Student: The target is precorrin-2 dehydrogenase from Eubacteriales, and the site is a stretch of strands with neighboring helices and loops. The binder is a nanobody, numbered sequentially rather than by an antibody scheme.

Target: MAYFPLFVDLEGRQVLVVGGGKIAVRRVRTLLEFGCQITVVSPEVCEELREKVLWKKKRYDETDLESPGNVGEASRFIFVLAAAAPEVNEKIVCDCRKKKIPVNNASNRDQCDFYFPGIAKDGDTVVGITSGGGDHRLAAKISAAVRQILRTISV

Starting binder: QVQLVETGGGLVQPGGSLRLSCTASGFSFSFIPAYWVRQAPGKGLEWLSGISADGEIKSYARSVKGRFTISRDNAKNTLYLQMNSLQPDDTAVYFCVKYQTSESGTTYTYYWGQGTQVTVSS

Predicted starting complex, target first:
């Protein structure tokens, strides 16, 4: 796999996250810094996020791929993060393929249309970090080191 | 039982400003995300802006970013859209939109206001 880093402007875009566990929460916290509208579909989500996202307190079904702002032509989900149980994630991938919606399956990297990177951000400066998807500890260490460097430079 | 009423529309000259208000009634709407949407004559719906329930997360369509500002006053159950530097292309019916679940929590839908007309013309 050859992950080429592209920067996507998420301001005003719709993003769907399915799941409320640690991976989902971490992804949502990152996305909140980029001005997108986030819908979370999960039976539970941590209290911190409940007033910051559109929380649909339910289990996933295919109708959840219909964006809340997509009652017209302009606002379908730009992508979906499938971060629930593996069997649910596989159904989400199948449903996204039918609708040609980009999807990242948190439980199976072979079912990802894009990689969700580590992010370090300071103002308009954004750094995307990957270790190729195989060494999450290395990616986390690099992300932490880069965040420290950005804080030092941005004084 | 849910009622959304938009006010503040009208006729304004190019470069002018308007402030739209949307007042909601109903107990379930004070703690949900809210949105502004518009429909120009002969066009489809255009999403403009959204705001989180606590008012801290705001988002804007590229067509209005830097000119429009969304805000809310949860104590008054009111949503606002400050529109500056208005141009003829901003002529539309403007709707406020709030998300609502059914009483059982199993059905999810949007409630729409009746809309307010904004006309930008010399």
């Amino acid at each position: 796999m050859a992950y080429f880093p592209l920067f996507v402007d998420l301001e005003g875009r719709q993003v769907l996250v399915v799941g409320g566990g640690k991976i989902a929460v971490r992804r949502v916290r990152t996305l909140l810094e980029f001005g997108c509208q986030i819908t979370v579909v999960s039976p539970e989500v941590c209290e911190e996020l409940r007033e910051k996202v559109l929380w649909k307190k339910k289990r996933y079904d295919e109708t959840d791929l219909e964006s809340p702002g997509n009652v017209g032509e302009a606002s379908r989900f730009i992508f979906v993060l499938a971060a629930a149980a593996p069997e649910v994630n596989e159904k989400i991938v199948c449903d996204c393929r039918k609708k040609k919606i980009p999807v990242n399956n948190a439980s199976n990297r072979d079912q990802c249309d894009f990689y969700f990177p580590g992010i370090a951000k300071d103002g308009d400066t954004v750094v995307g970090i990957t270790s190729g998807g195989g060494d999450h500890r290395l990616a986390a260490k690099i992300s932490a080191a880069v965040r420290q460097i950005l804080r030092t430079i941005s004084v | 039982q849910v009622q959304l009423v938009e006010t503040g529309g009208g006729l304004v000259q190019p470069g002018g400003s308007l402030r739209l208000s949307c007042t909601a009634s109903g107990f379930s709407f004070s703690f949900i995300p809210a949105y502004w949407v518009r429909q120009a004559p002969g066009k489809g719906l255009e999403w403009l802006s959204g705001i989180s329930a606590d008012g801290e997360i705001k988002s804007y369509a590229r067509s209005v970013k830097g000119r429009f500002t969304i805000s809310r006053d949860n104590a008054k159950n009111t949503l606002y859209l400050q529109m500056n530097s208005l141009q003829p292309d901003d002529t539309a019916v403007y709707f406020c939109v709030k998300y609502q679940t059914s009483e059982s929590g199993t059905t999810y839908t949007y409630y729409w206001g009746q809309g307010t007309q904004v006309t930008v013309s010399s």

How are the candidates judged?

Tutor: Every structure and every effect on binding is a computational prediction, with nothing measured.

Student: What happens with Y35M in the binder's CDR1 and D54Y in CDR2?

Tutor: That candidate ranks far worse than the start, our parent sequence. Binder Y35 originally rests against target Q37, while D54 forms a salt bridge with target K52. The variant has no reliable placement, and neither substitution can be blamed alone.

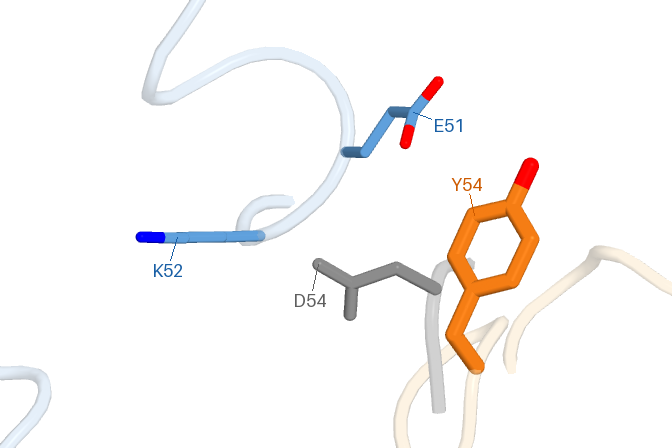
D54Y beside target E51 and K52, with the old side chain gray, the new one orange and target residues blue. Dashes in these pictures mark polar contacts in a single prediction; only those that persist from model to model count as bonds in the text.

Student: And G50V with D54T, both in CDR2?

Tutor: The pair underperforms badly in silico, leaving the binding mode uncertain. Valine adds bulk where binder G50 only grazes target Q37, and threonine removes the charge that pairs with target K52. Either could matter.

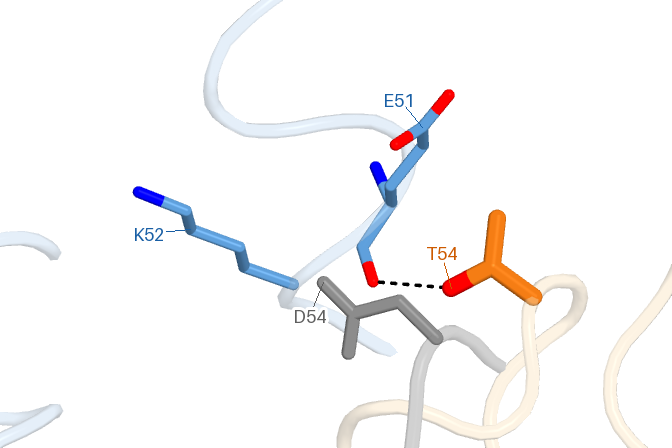
D54T with target E51 and K52.

Student: What about D54W with Y99M in CDR3?

Tutor: Together they are predicted to diminish binding greatly. Tryptophan cannot keep the salt bridge, and methionine replaces a ring lying against target L54. No dependable complex emerges to separate those effects.

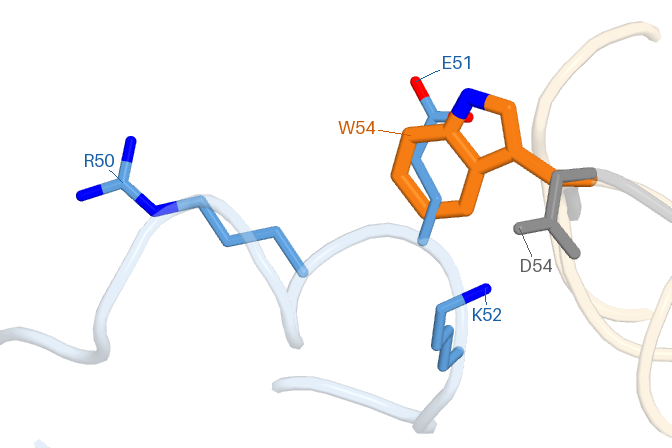
D54W overlaid on the parent's pose, with target R50, E51 and K52.

Student: How does A53Y in CDR2 fare with Y108W in CDR3?

Tutor: It ranks much worse. In the parent, binder A53 touches target E51, and their backbones share a hydrogen bond. Binder Y108 lies against target K56 and K58 and bonds to the K57 backbone. Both side chains grow, but their new contacts cannot be trusted.

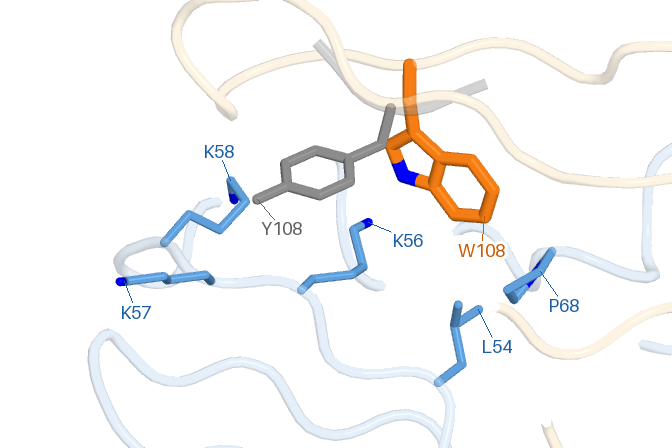
Y108W overlaid on the parent's pose, with target L54, K56, K57, K58 and P68.

Student: And A53Y alone?

Tutor: It also underperforms heavily in silico, with no settled pose. A ring probably cannot fit where the binder's backbone approaches target E51. The effect of Y108W itself remains unknown.

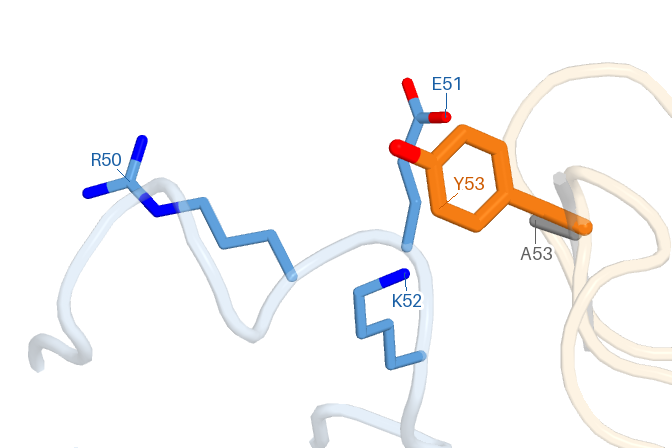
A53Y overlaid on the parent's pose, with target R50, E51 and K52.

Student: What does A53G do?

Tutor: It ranks better and becomes the parent sequence. Glycine keeps the backbone hydrogen bond to target E51 while giving up alanine's packing there, which suggests that even a methyl group crowds this spot.

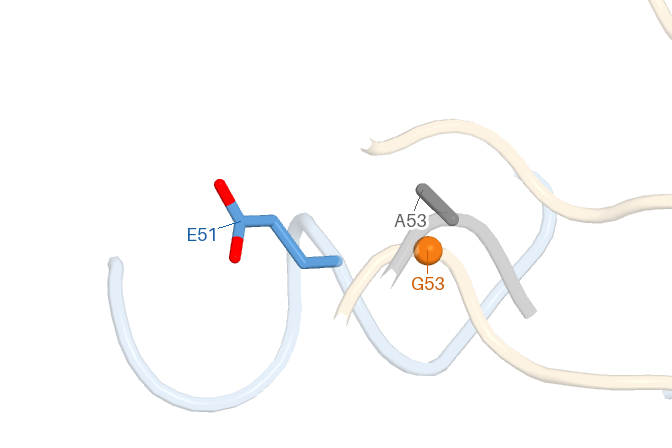
A53G beside target E51.

Student: What about I32N in CDR1?

Tutor: The ranking is about level, so the parent sequence stays. Neither isoleucine nor asparagine makes a consistent target contact here.

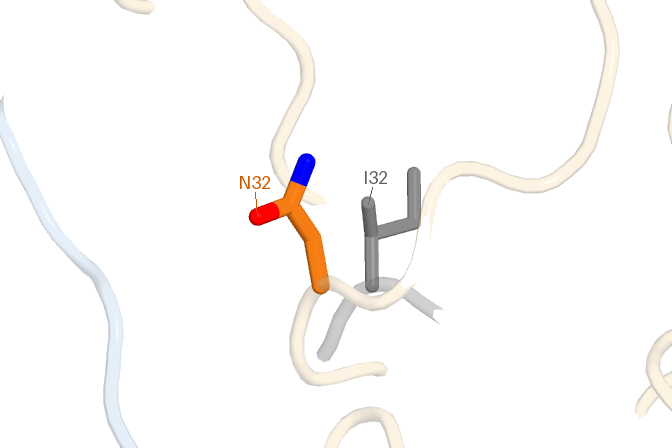
I32N, with no target residue near enough to draw.

Student: And Y35F?

Tutor: It performs about the same in silico and is not kept. Either ring meets target Q37, so the hydroxyl seems dispensable in this parent. Elsewhere, binder L45 gains contact with target V71, while binder Y110 loses target G69.

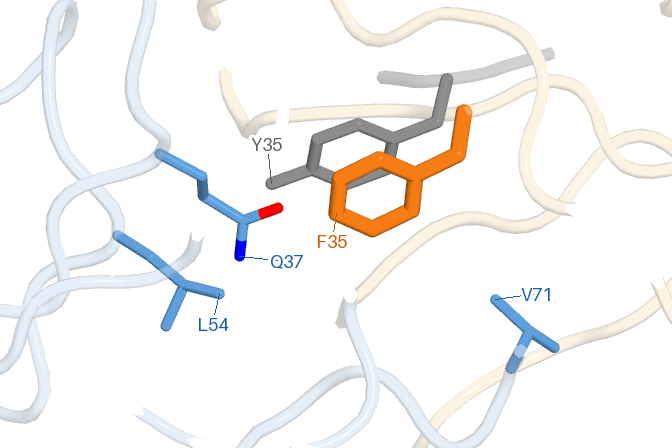
Y35F with target Q37, L54 and V71.

Student: How does E56W in CDR2 do?

Tutor: It is predicted to diminish binding sharply. Binder E56 makes a second salt bridge to target K52, and with tryptophan the nanobody finds no convincing position. The lost charge is a plausible cause, as is the added bulk.

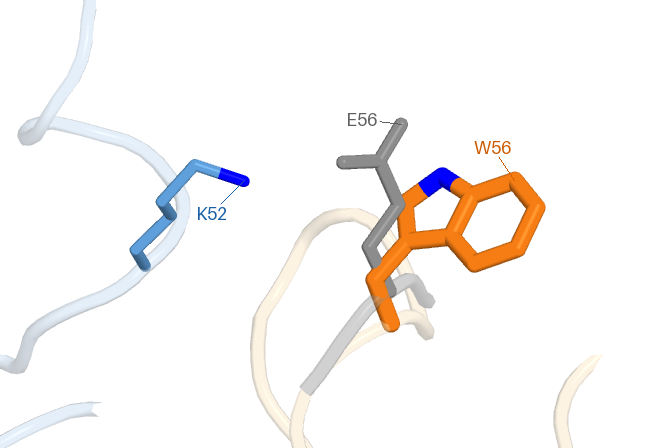
E56W beside target K52.

Student: What about Y108F?

Tutor: Its rank is essentially unchanged, and it is not carried forward. Phenylalanine loses the hydroxyl's bond to target K57 and lies against L54, W55 and K56. Meanwhile, binder G105 bonds to the K57 backbone, binder T106 meets target K58, and binder Y110 bonds to the backbone of target G69. The gains may offset the loss.

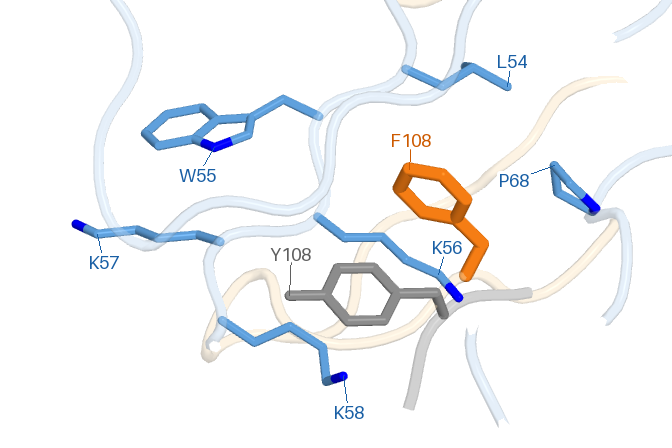
Y108F with target L54 through K58 and P68.

Student: And G50D?

Tutor: That candidate ranks far worse. Binder G50 has no stable target contact in this parent, and the variant cannot be placed reliably, so contacts do not explain it. There may be little room for a side chain, which would also fit the candidate containing G50V.

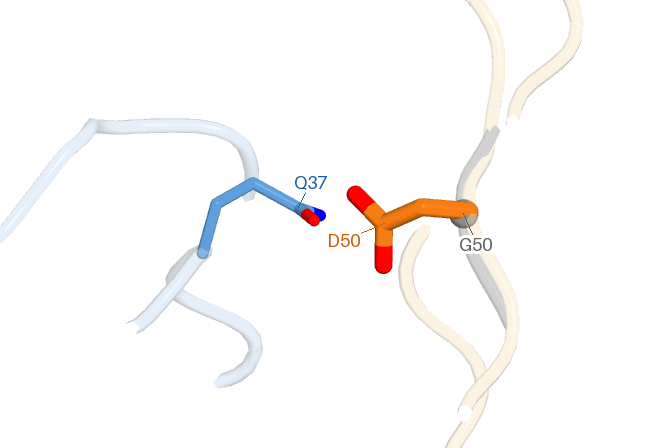
G50D overlaid on the parent's pose, with target Q37.

Student: What does Y108L do?

Tutor: It outperforms the parent sequence by a wide margin in silico and replaces it. Leucine trades tyrosine's contacts with target K57 and K58 for L54 and P68, keeping K56. Binder G105 gains a backbone bond to target K57, binder Y35 bonds to target Q37, and framework contacts shift, including a lost salt bridge from binder K65 to target E11. Phenylalanine also allows the G105 bond, so leucine's advantage may be its compact fit against this nonpolar patch.

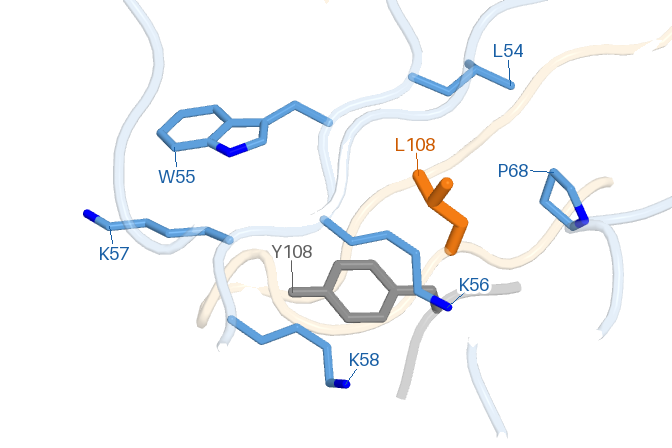
Y108L with target L54 through K58 and P68.

Student: And G105D in CDR3?

Tutor: Predicted binding diminishes greatly. The backbone bond to target K57 disappears, aspartate finds no lasting partner, and binder L108 loses target P68, although some polar contacts form elsewhere. Glycine probably permits a loop shape that aspartate disfavors.

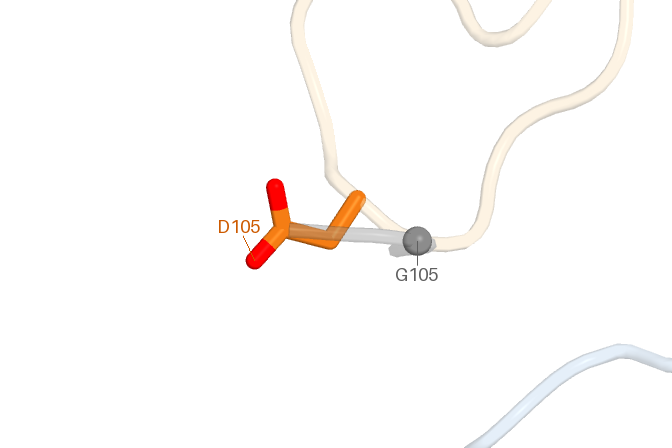
G105D with the old binder overlaid on the new pose and no target residue near enough to draw.

Student: What about Y99L with Y110S, both in CDR3?

Tutor: The pair ranks worse. In this parent, binder Y99 hydrogen-bonds to target Q37 and presses against Q37, L54 and P68. Leucine touches L54, P68 and V71 but cannot make that bond. Serine only brushes target G69 and N70, whereas binder Y110 covers P68 and G69.

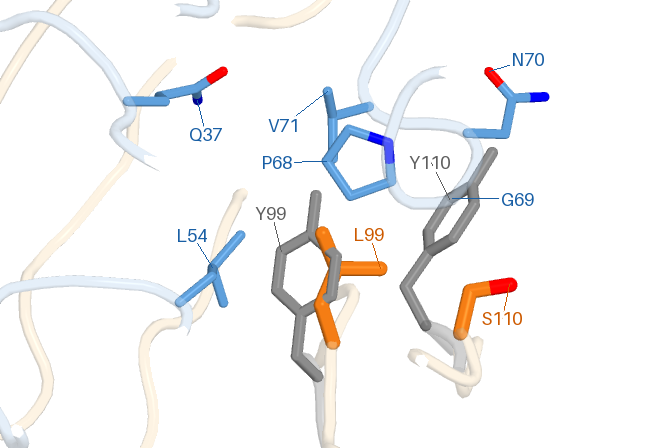
Y99L and Y110S with target Q37, L54, P68, G69, N70 and V71.

Student: And Y99L by itself?

Tutor: It underperforms severely in silico. Leucine retains target L54 and P68 but loses Q37, suggesting that nonpolar contact alone is insufficient here. Y110S appears to soften the penalty, for reasons the contacts leave unclear.

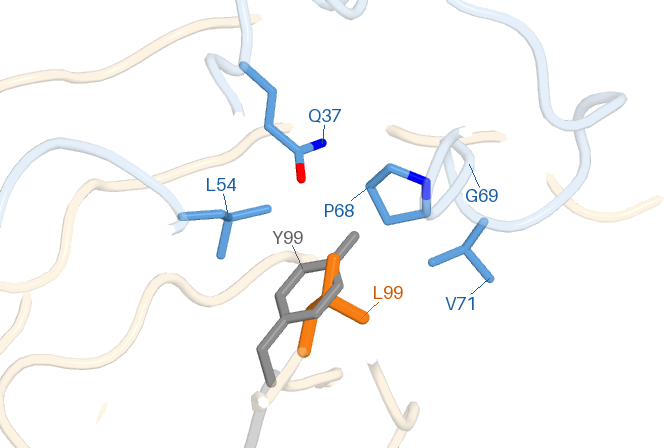
Y99L with target Q37, L54, P68, G69 and V71.

Student: How do F31R and I32N fare together in CDR1?

Tutor: They are predicted to boost binding, and both enter the parent sequence. Arginine rests against target E51 as phenylalanine does, and binder N32 now reaches target L54. A positive charge may suit the acidic E51, though no salt bridge appears. I32N alone is neutral in an earlier parent, but F31R is never isolated, so the credit belongs to the pair.

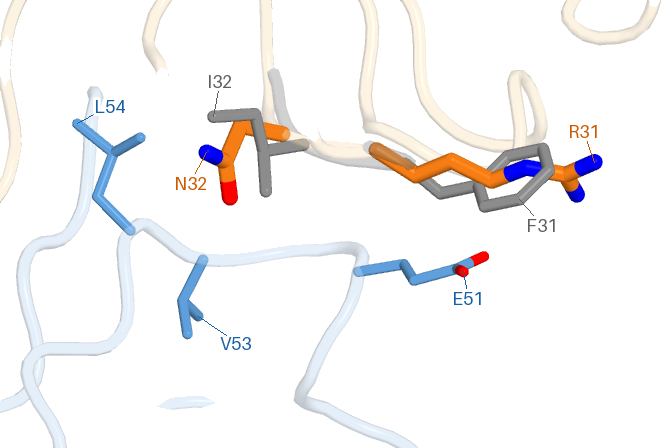
F31R and I32N with target E51, V53 and L54.

Student: What about G53A, restoring alanine?

Tutor: It ranks far worse, so glycine stays. The backbone bond to target E51 survives and the methyl group touches E51 again, but binder N32 loses target L54. New contacts from binder D54 and S59 do not compensate, which again suggests crowding.

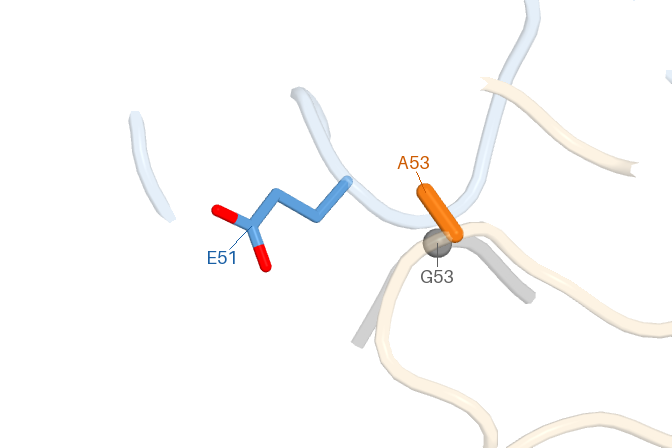
G53A beside target E51.

Student: Which candidate is best overall?

Tutor: The one carrying F31R, I32N, A53G and Y108L. It ranks far better than the start, and its interface is predicted with confidence.

Final binder: QVQLVETGGGLVQPGGSLRLSCTASGFSFSRNPAYWVRQAPGKGLEWLSGISGDGEIKSYARSVKGRFTISRDNAKNTLYLQMNSLQPDDTAVYFCVKYQTSESGTTLTYYWGQGTQVTVSS

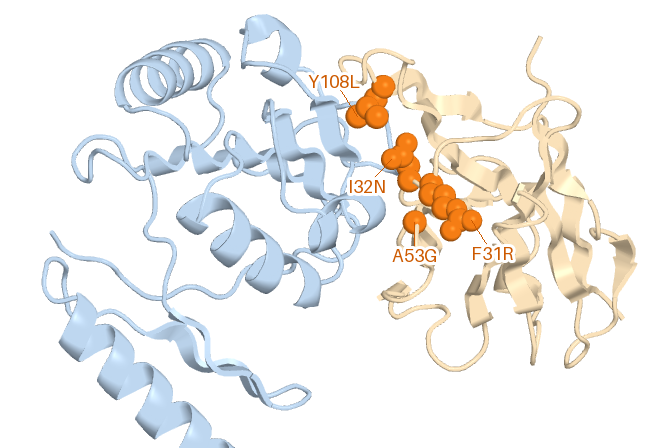
The final complex, with the target pale blue, the binder pale orange and side chains that differ from the start as orange spheres.

Student: So what does this target want from a binder?

Tutor: The predictions favor glycine at binder positions 53 and 105, where the backbone bonds directly to the backbones of target E51 and K57. They favor a compact nonpolar leucine at 108 against target L54, K56 and P68, and tyrosine at 99, which combines packing with a hydrogen bond to target Q37. Acidic residues at binder 54 and 56 pair with target K52, though only 56 is tested alone. In CDR1, R31 with N32 is preferred, and either tyrosine or phenylalanine appears acceptable at 35.

They disfavor alanine or tyrosine at binder 53, aspartate at 50 or 105, tryptophan at 56 and leucine at 99. At this site, leaving room for the backbones to meet appears more useful than adding bulk.